Engineer: The target is a GCN5 family N-acetyltransferase from Flexivirga.

Its sequence is: MPPMGAKTTIRRPTAAEIGELPALEVESYLSYADIGMSEVAVGNEPDVGFLSDAFYADNIRIALCDTDIAGFIEYRTLDETLYIAGVNVRPRFLGHRIGALLLEAAAELATARGLHRLSLTTFQDVPWNAPYYERLGWRTLAEEETSAGLLAIRARQRDAGYERWPRTTMVKDLSS

The starting minibinder is: MVDIEELKKMALEVYEKHKDEEAFQGGYLILIETEKGVLAVQLYKGILYASFRPADPDYPSLEVKIDINN

All structures and outcomes here are computational predictions, not experimental measurements.

What does I30L do? The binder's Ile30, in the first strand, has no steady contact with the target.

Analyst: It ranks better and becomes the incumbent. Leu30 has no lasting contact either, so the interface doesn't explain the gain. Leucine may fit the binder's own fold more comfortably.

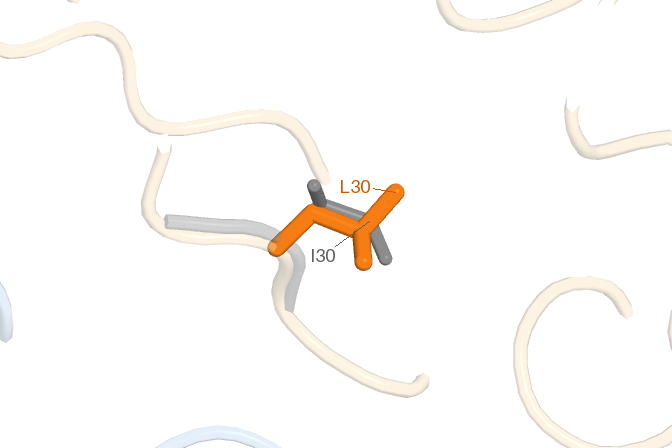
I30L, with no target residue close enough to draw; close-ups show old side chains in gray, new ones in orange and target residues in blue. Dashes in these pictures mark polar contacts in a single prediction; only those that persist from model to model count as bonds in the text.

Engineer: How about G27M? The binder's Gly27 sits in a loop and only grazes the target's Gly19 and Pro22.

Analyst: Predicted affinity holds about level, so glycine stays. Met27 lies against the target's Pro22 and Val26, a reasonable nonpolar match that brings no clear benefit.

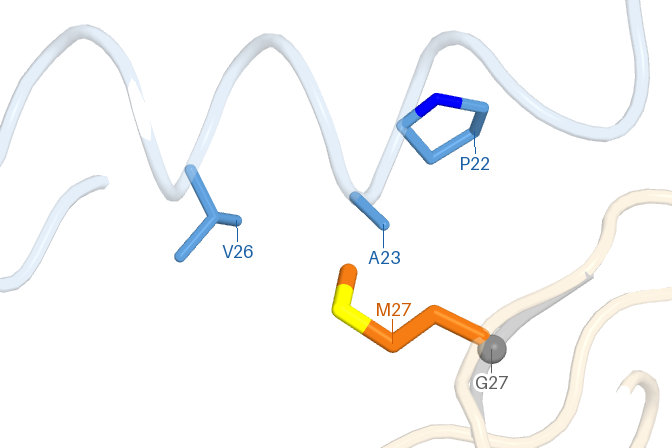
G27M beside the target's Pro22, Ala23 and Val26.

Engineer: And D56N/D58N/Y59D? All three are binder loop positions without steady target contacts.

Analyst: The ranking hardly moves, and the incumbent stands. The new residues also stay off the target, which probably explains why the altered charges matter little.

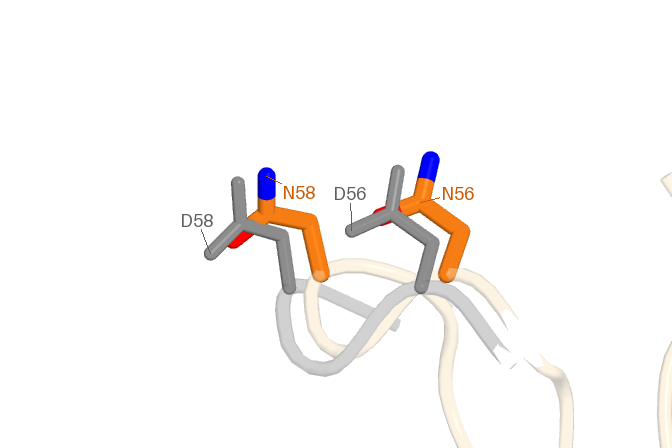
D56N and D58N, with no target residue near enough to draw.

Engineer: The binder's Ala40, in the second strand, rests against the target's Val48. What happens with A40R?

Analyst: It ranks far worse and is dropped. The model finds no convincing placement for the binder, so there are no new contacts to trust. A long, charged side chain probably cannot fit where a methyl group met a nonpolar surface.

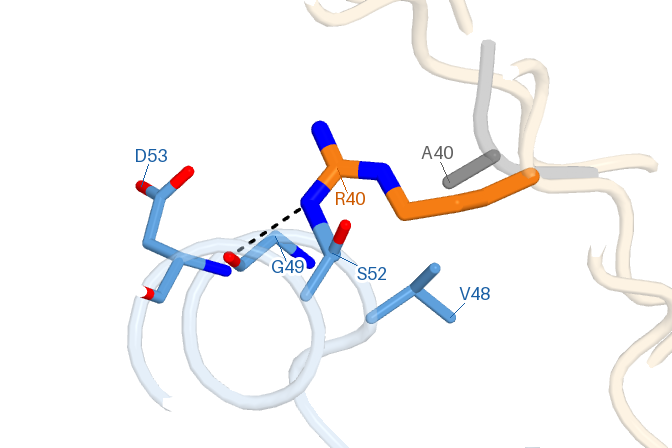
A40R with the target's Val48, Gly49, Ser52 and Asp53.

Engineer: Take Y28F/A40I/S51F. The binder's loop residue Tyr28 hydrogen-bonds to the backbone of the target's Ala16 and touches its Gly19 and Glu20. The binder's Ala40 and third-strand Ser51 both meet the target's Val48.

Analyst: Predicted affinity falls sharply, so none is kept. Phe28 loses the hydrogen bond, Ile40 moves to the target's Ser52, and Phe51 touches its Val48 and Gly49. The binder's Leu29 loses the target's Leu51, while Leu31 trades the target's Ile18 and Ser52 for Tyr56. Added bulk may lift the sheet, but this variant cannot single out a cause.

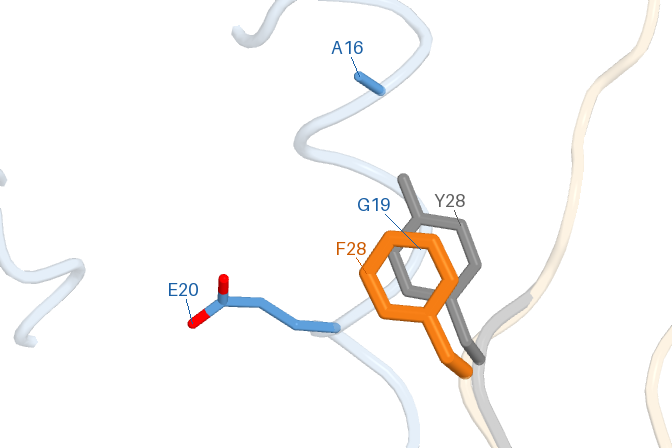
Y28F near the target's Ala16, Gly19 and Glu20.

Engineer: What about A40I alone, replacing that small contact with the target's Val48?

Analyst: This too ranks far worse, and alanine stays. Ile40 reaches the target's Val48 and Ser52, but the binder's Leu29 and Leu31 lose the same contacts as before. Since both arginine and isoleucine fare badly, the likely constraint is size: even a nonpolar side chain can hold its neighbours off the target.

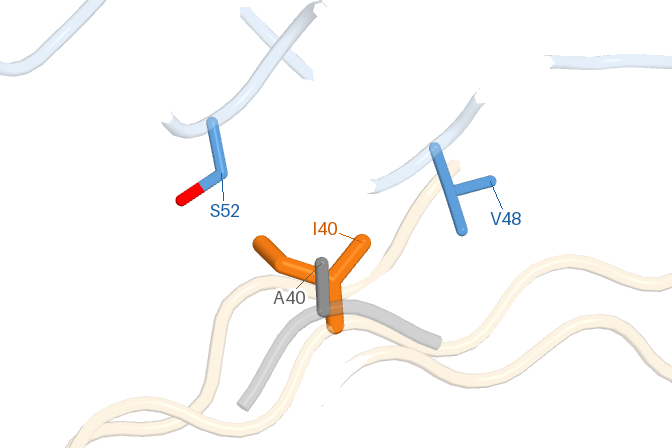
A40I against the target's Val48 and Ser52.

Engineer: Consider V38T/A50W/E63R. The binder's second-strand Val38 touches the target's Tyr56, and Ala50 just brushes the target's Val48. Glu63, in the fourth strand, sits near the target's similarly charged Asp47.

Analyst: The combination is expected to hurt badly and is discarded. Thr38 hydrogen-bonds to the target's Tyr56, Arg63 forms salt bridges with its Asp47 and Asp53 and touches Gly49, and Trp50 still scarcely reaches Val48. Meanwhile the binder's Leu31, Glu33 and Ala40 lose close contact with the target's Ser52, Tyr56 and Val48, respectively. Attractive new pairings may not compensate for a disturbed fit, though no single substitution can be blamed.

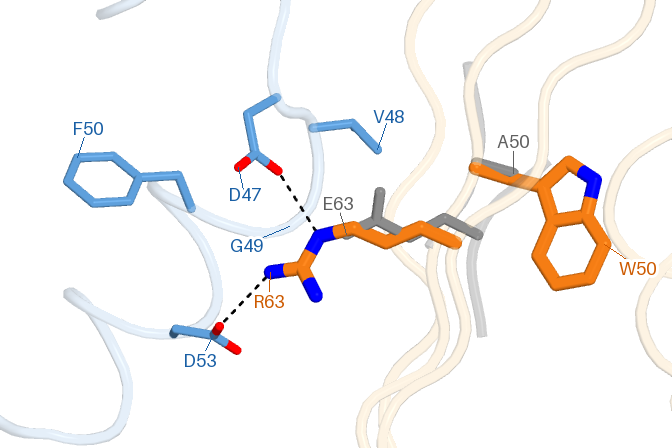
E63R and A50W near the target's Asp47, Val48, Gly49 and Asp53.

Engineer: And Y28F by itself? The tyrosine's hydroxyl bonds to the backbone of the target's Ala16, with its ring by Gly19 and Glu20.

Analyst: It ranks about the same, leaving Tyr28 in place. Phe28 keeps the ring contacts without the hydrogen bond, so that bond appears dispensable.

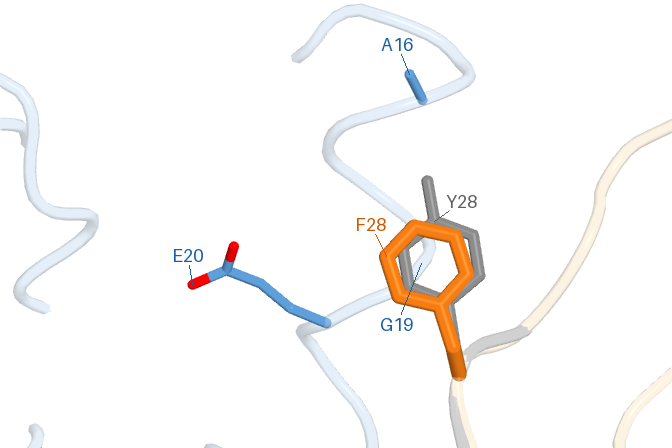
Y28F alongside the target's Ala16, Gly19 and Glu20.

Engineer: The binder's Lys65, in the fourth strand, forms a salt bridge with the target's Glu45. How does K65Y fare?

Analyst: Predicted affinity drops steeply, and lysine stays. Tyr65 finds no steady partner, and the binder's Leu29, Leu31 and Glu33 slip from the target's Leu51, Ser52 and Tyr56, respectively. The charge pair may anchor this edge and help seat the whole sheet.

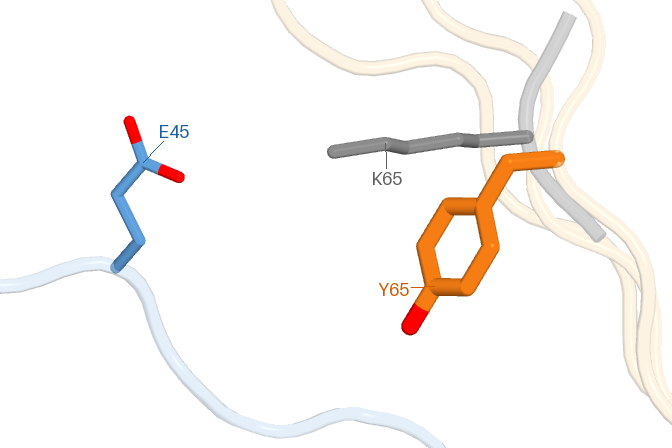
K65Y near the target's Glu45.

Engineer: What of Y44K? The binder's Tyr44, in the second strand, lies against the target's Pro46.

Analyst: That ranks worse and isn't kept. Lys44 still reaches the target's Pro46, but a flexible, charged chain probably covers proline less well than a flat aromatic ring.

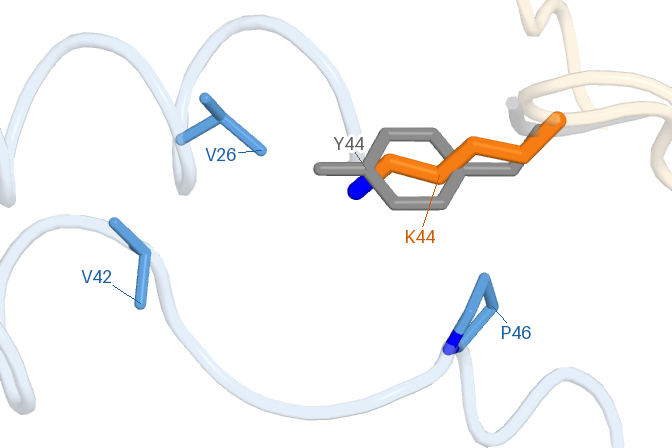
Y44K with the target's Val26, Val42 and Pro46.

Engineer: The binder's first-strand Glu33 touches the target's Tyr56 and hydrogen-bonds to it. What does E33Y do?

Analyst: It is expected to hurt severely, so glutamate remains. No reliable binding arrangement emerges. Tyrosine may be too bulky here, or a poor replacement for a carboxylate accepting the target's hydrogen bond.

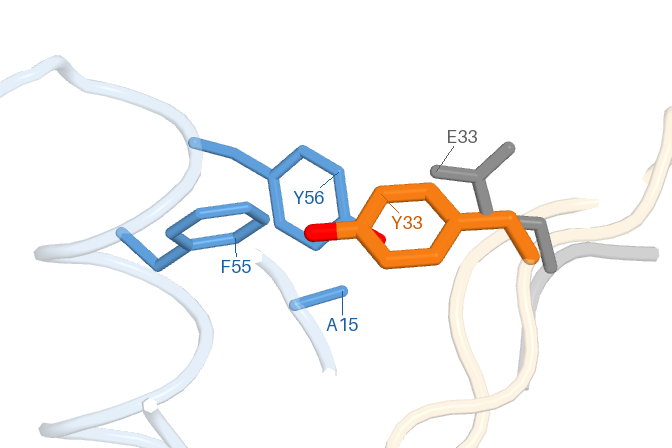
E33Y laid onto the earlier design's pose, with the target's Ala15, Phe55 and Tyr56.

Engineer: How about V38N, where the binder's valine also touches the target's Tyr56?

Analyst: Predicted affinity rises, and Asn38 joins Leu30 in the incumbent. It touches the same target tyrosine with no new hydrogen bond, so the contacts leave the gain unexplained. An amide may suit the surroundings of that tyrosine's hydroxyl.

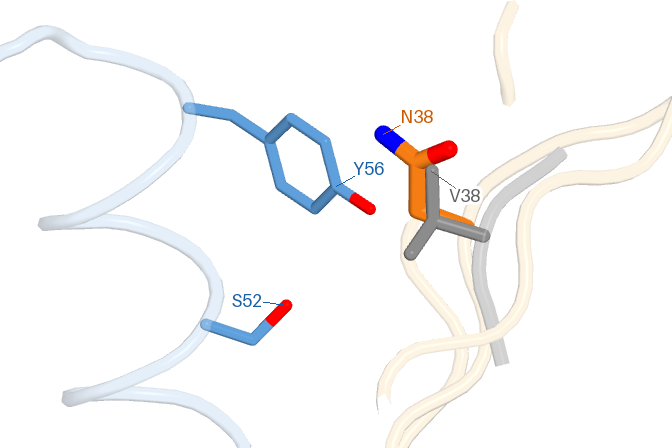
V38N beside the target's Ser52 and Tyr56.

Engineer: What does G27M do on this incumbent? The binder's glycine still only skims the target's Gly19 and Pro22.

Analyst: Again the ranking is essentially unchanged, and it isn't adopted. Met27 spreads over the target's Pro22, Ala23 and Val26. Losing glycine's flexibility might offset the added contact.

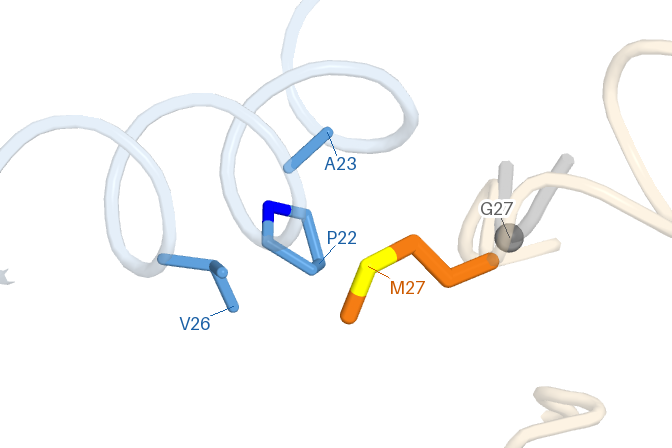
G27M next to the target's Pro22, Ala23 and Val26.

Engineer: And K65R, at the binder's salt bridge to the target's Glu45?

Analyst: It is expected to make little difference, so Lys65 stays. Arg65 preserves the bridge. Set beside the tyrosine result, this suggests that positive charge matters more than which residue supplies it.

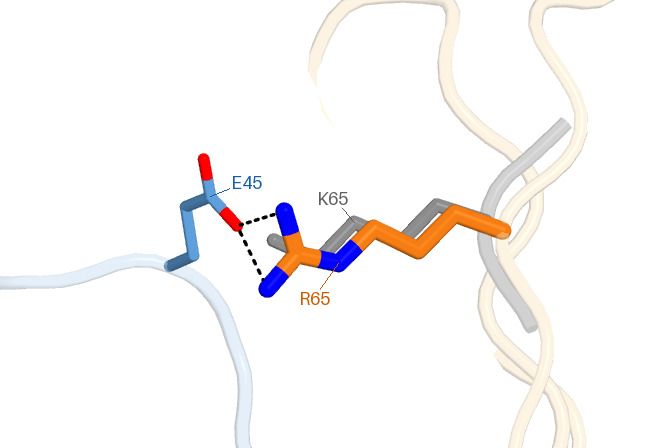
K65R with the target's Glu45.

Engineer: The binder's Gln42, in the second strand, touches the target's Pro22, Pro46 and Val48. How does Q42I compare?

Analyst: The two rank about level, and the incumbent stands. Ile42 meets the same nonpolar patch, but the binder's Leu29 loses the target's Leu51, and Ala40 loses its Val48. Better local chemistry may be cancelled by a poorer fit nearby.

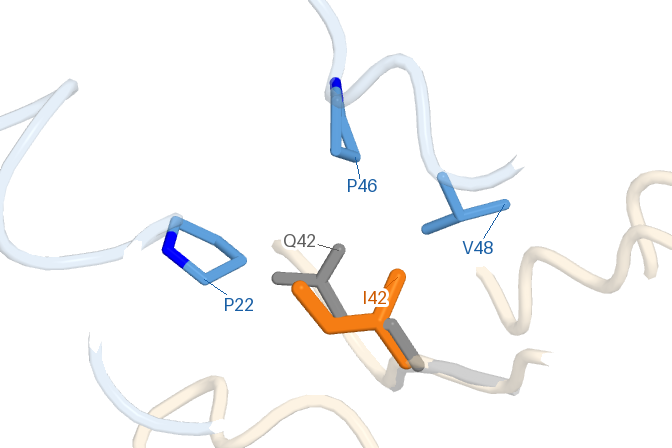
Q42I among the target's Pro22, Pro46 and Val48.

Engineer: Take L31I/N38V/Q42V. The binder's first-strand Leu31 now touches the target's Ala15, Ile18, Ser52 and Phe55. Asn38 meets the target's Tyr56, and Gln42 its Pro22, Pro46 and Val48.

Analyst: Predicted affinity falls, so the set is rejected. Ile31 touches just the target's Ile18 and Tyr56, Val38 keeps Tyr56, and Val42 loses Pro22. The binder's Ala40 loses the target's Val48, although Tyr44 gains the target's Val26 and Lys45 bonds to the backbone of the target's Val42. Side chains that branch close to the backbone may reach less well here, but the variant also undoes the helpful V38N, so the cause is uncertain.

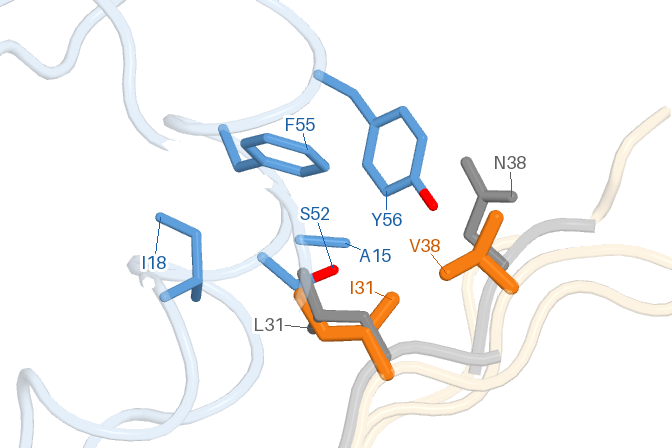
L31I and N38V with the target's Ala15, Ile18, Ser52, Phe55 and Tyr56.

Engineer: What about G26V/G27M/Q42M? The binder's Gly26, in its second helix, has no steady target contact. Gly27 grazes the target's Gly19 and Pro22, and Gln42 touches its Pro22, Pro46 and Val48.

Analyst: This ranks better, and all three enter the incumbent. The binder's Val26 stays off the target, Met27 covers the target's Pro22, Ala23 and Val26, and Met42 touches its Pro22 and Val48. The binder's Tyr44 and Tyr49 lose the target's Pro46, and Ala40 loses its Val48. The methionines may enclose the target's Pro22 together while valine steadies the binder. G27M alone was neutral and the others aren't isolated, so credit belongs to the set.

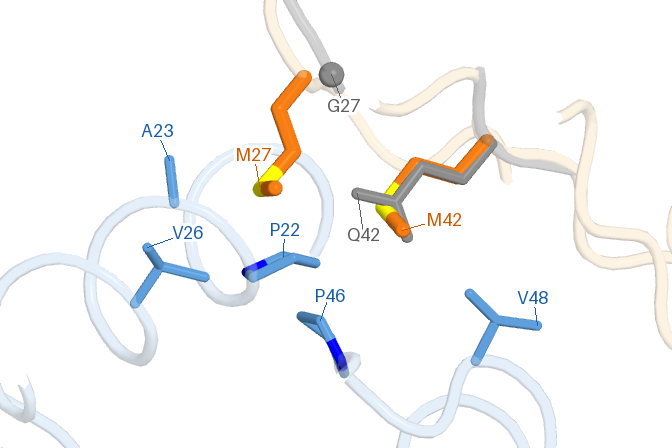
Q42M and G27M around the target's Pro22, Ala23, Val26, Pro46 and Val48.

Engineer: And E33Y/S51A/E63Q? The binder's Glu33 hydrogen-bonds to the target's Tyr56, Ser51 lightly brushes its Val48 and Gly49, and Glu63 lies near its Asp47.

Analyst: The ranking drops a long way, and the incumbent holds. The binder shifts position: Tyr33 just reaches the target's Pro22, while Gln63 meets the target's Val42 and Ala51 grazes it. E33Y is a plausible cause given its earlier result, but the others may contribute.

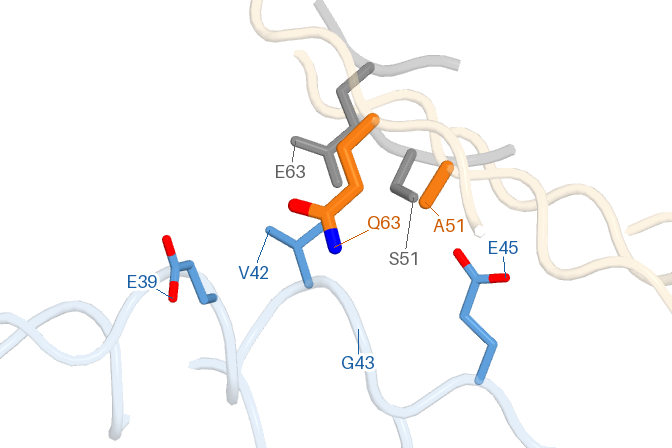
E63Q and S51A, with the old binder laid onto the new pose near the target's Glu39, Val42, Gly43 and Glu45.

Engineer: Which design comes out best overall?

Analyst: The one carrying G26V/G27M/I30L/V38N/Q42M. It ranks far better than the start, and its interface is predicted with confidence.

Its sequence is: MVDIEELKKMALEVYEKHKDEEAFQVMYLLLIETEKGNLAVMLYKGILYASFRPADPDYPSLEVKIDINN

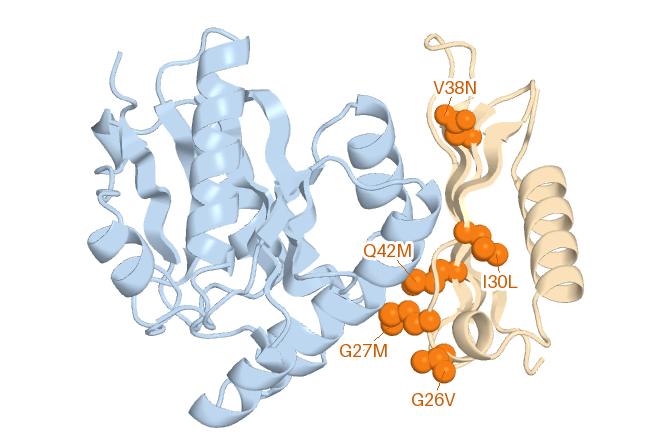
The final complex, with the target pale blue, the binder pale orange and side chains that differ from the start as orange spheres.

Engineer: So what does this target want from a binder?

Analyst: The predictions favor a close nonpolar fit with polar anchors at its edges. The binder's Leu29 hydrogen-bonds backbone to backbone with the target's Gly19 and covers its Pro22, Val48 and Leu51, while Leu31 meets its Ile18, Ser52 and Phe55. Methionines at binder positions 27 and 42, adopted together with the valine at 26, flank the target's Pro22. Position 28 accepts either tyrosine or phenylalanine, and position 30 prefers leucine to isoleucine.

Beside the target's Tyr56, the model favors the binder's Glu33 and Asn38. The target's Glu45 calls for lysine or arginine at binder position 65 and also takes a hydrogen bond from the binder's Tyr49. The binder's Arg53 pairs with the target's Asp53, though neither it nor Tyr49 is varied.

The predictions argue against bulk at binder position 40, tyrosine at 33 or 65, and lysine at 44. Relieving the like-charge pairing at 63 is only tried in combination, so its value remains open. Above all, they disfavor gaining a local contact at the cost of unseating the binder's Leu29 and Leu31.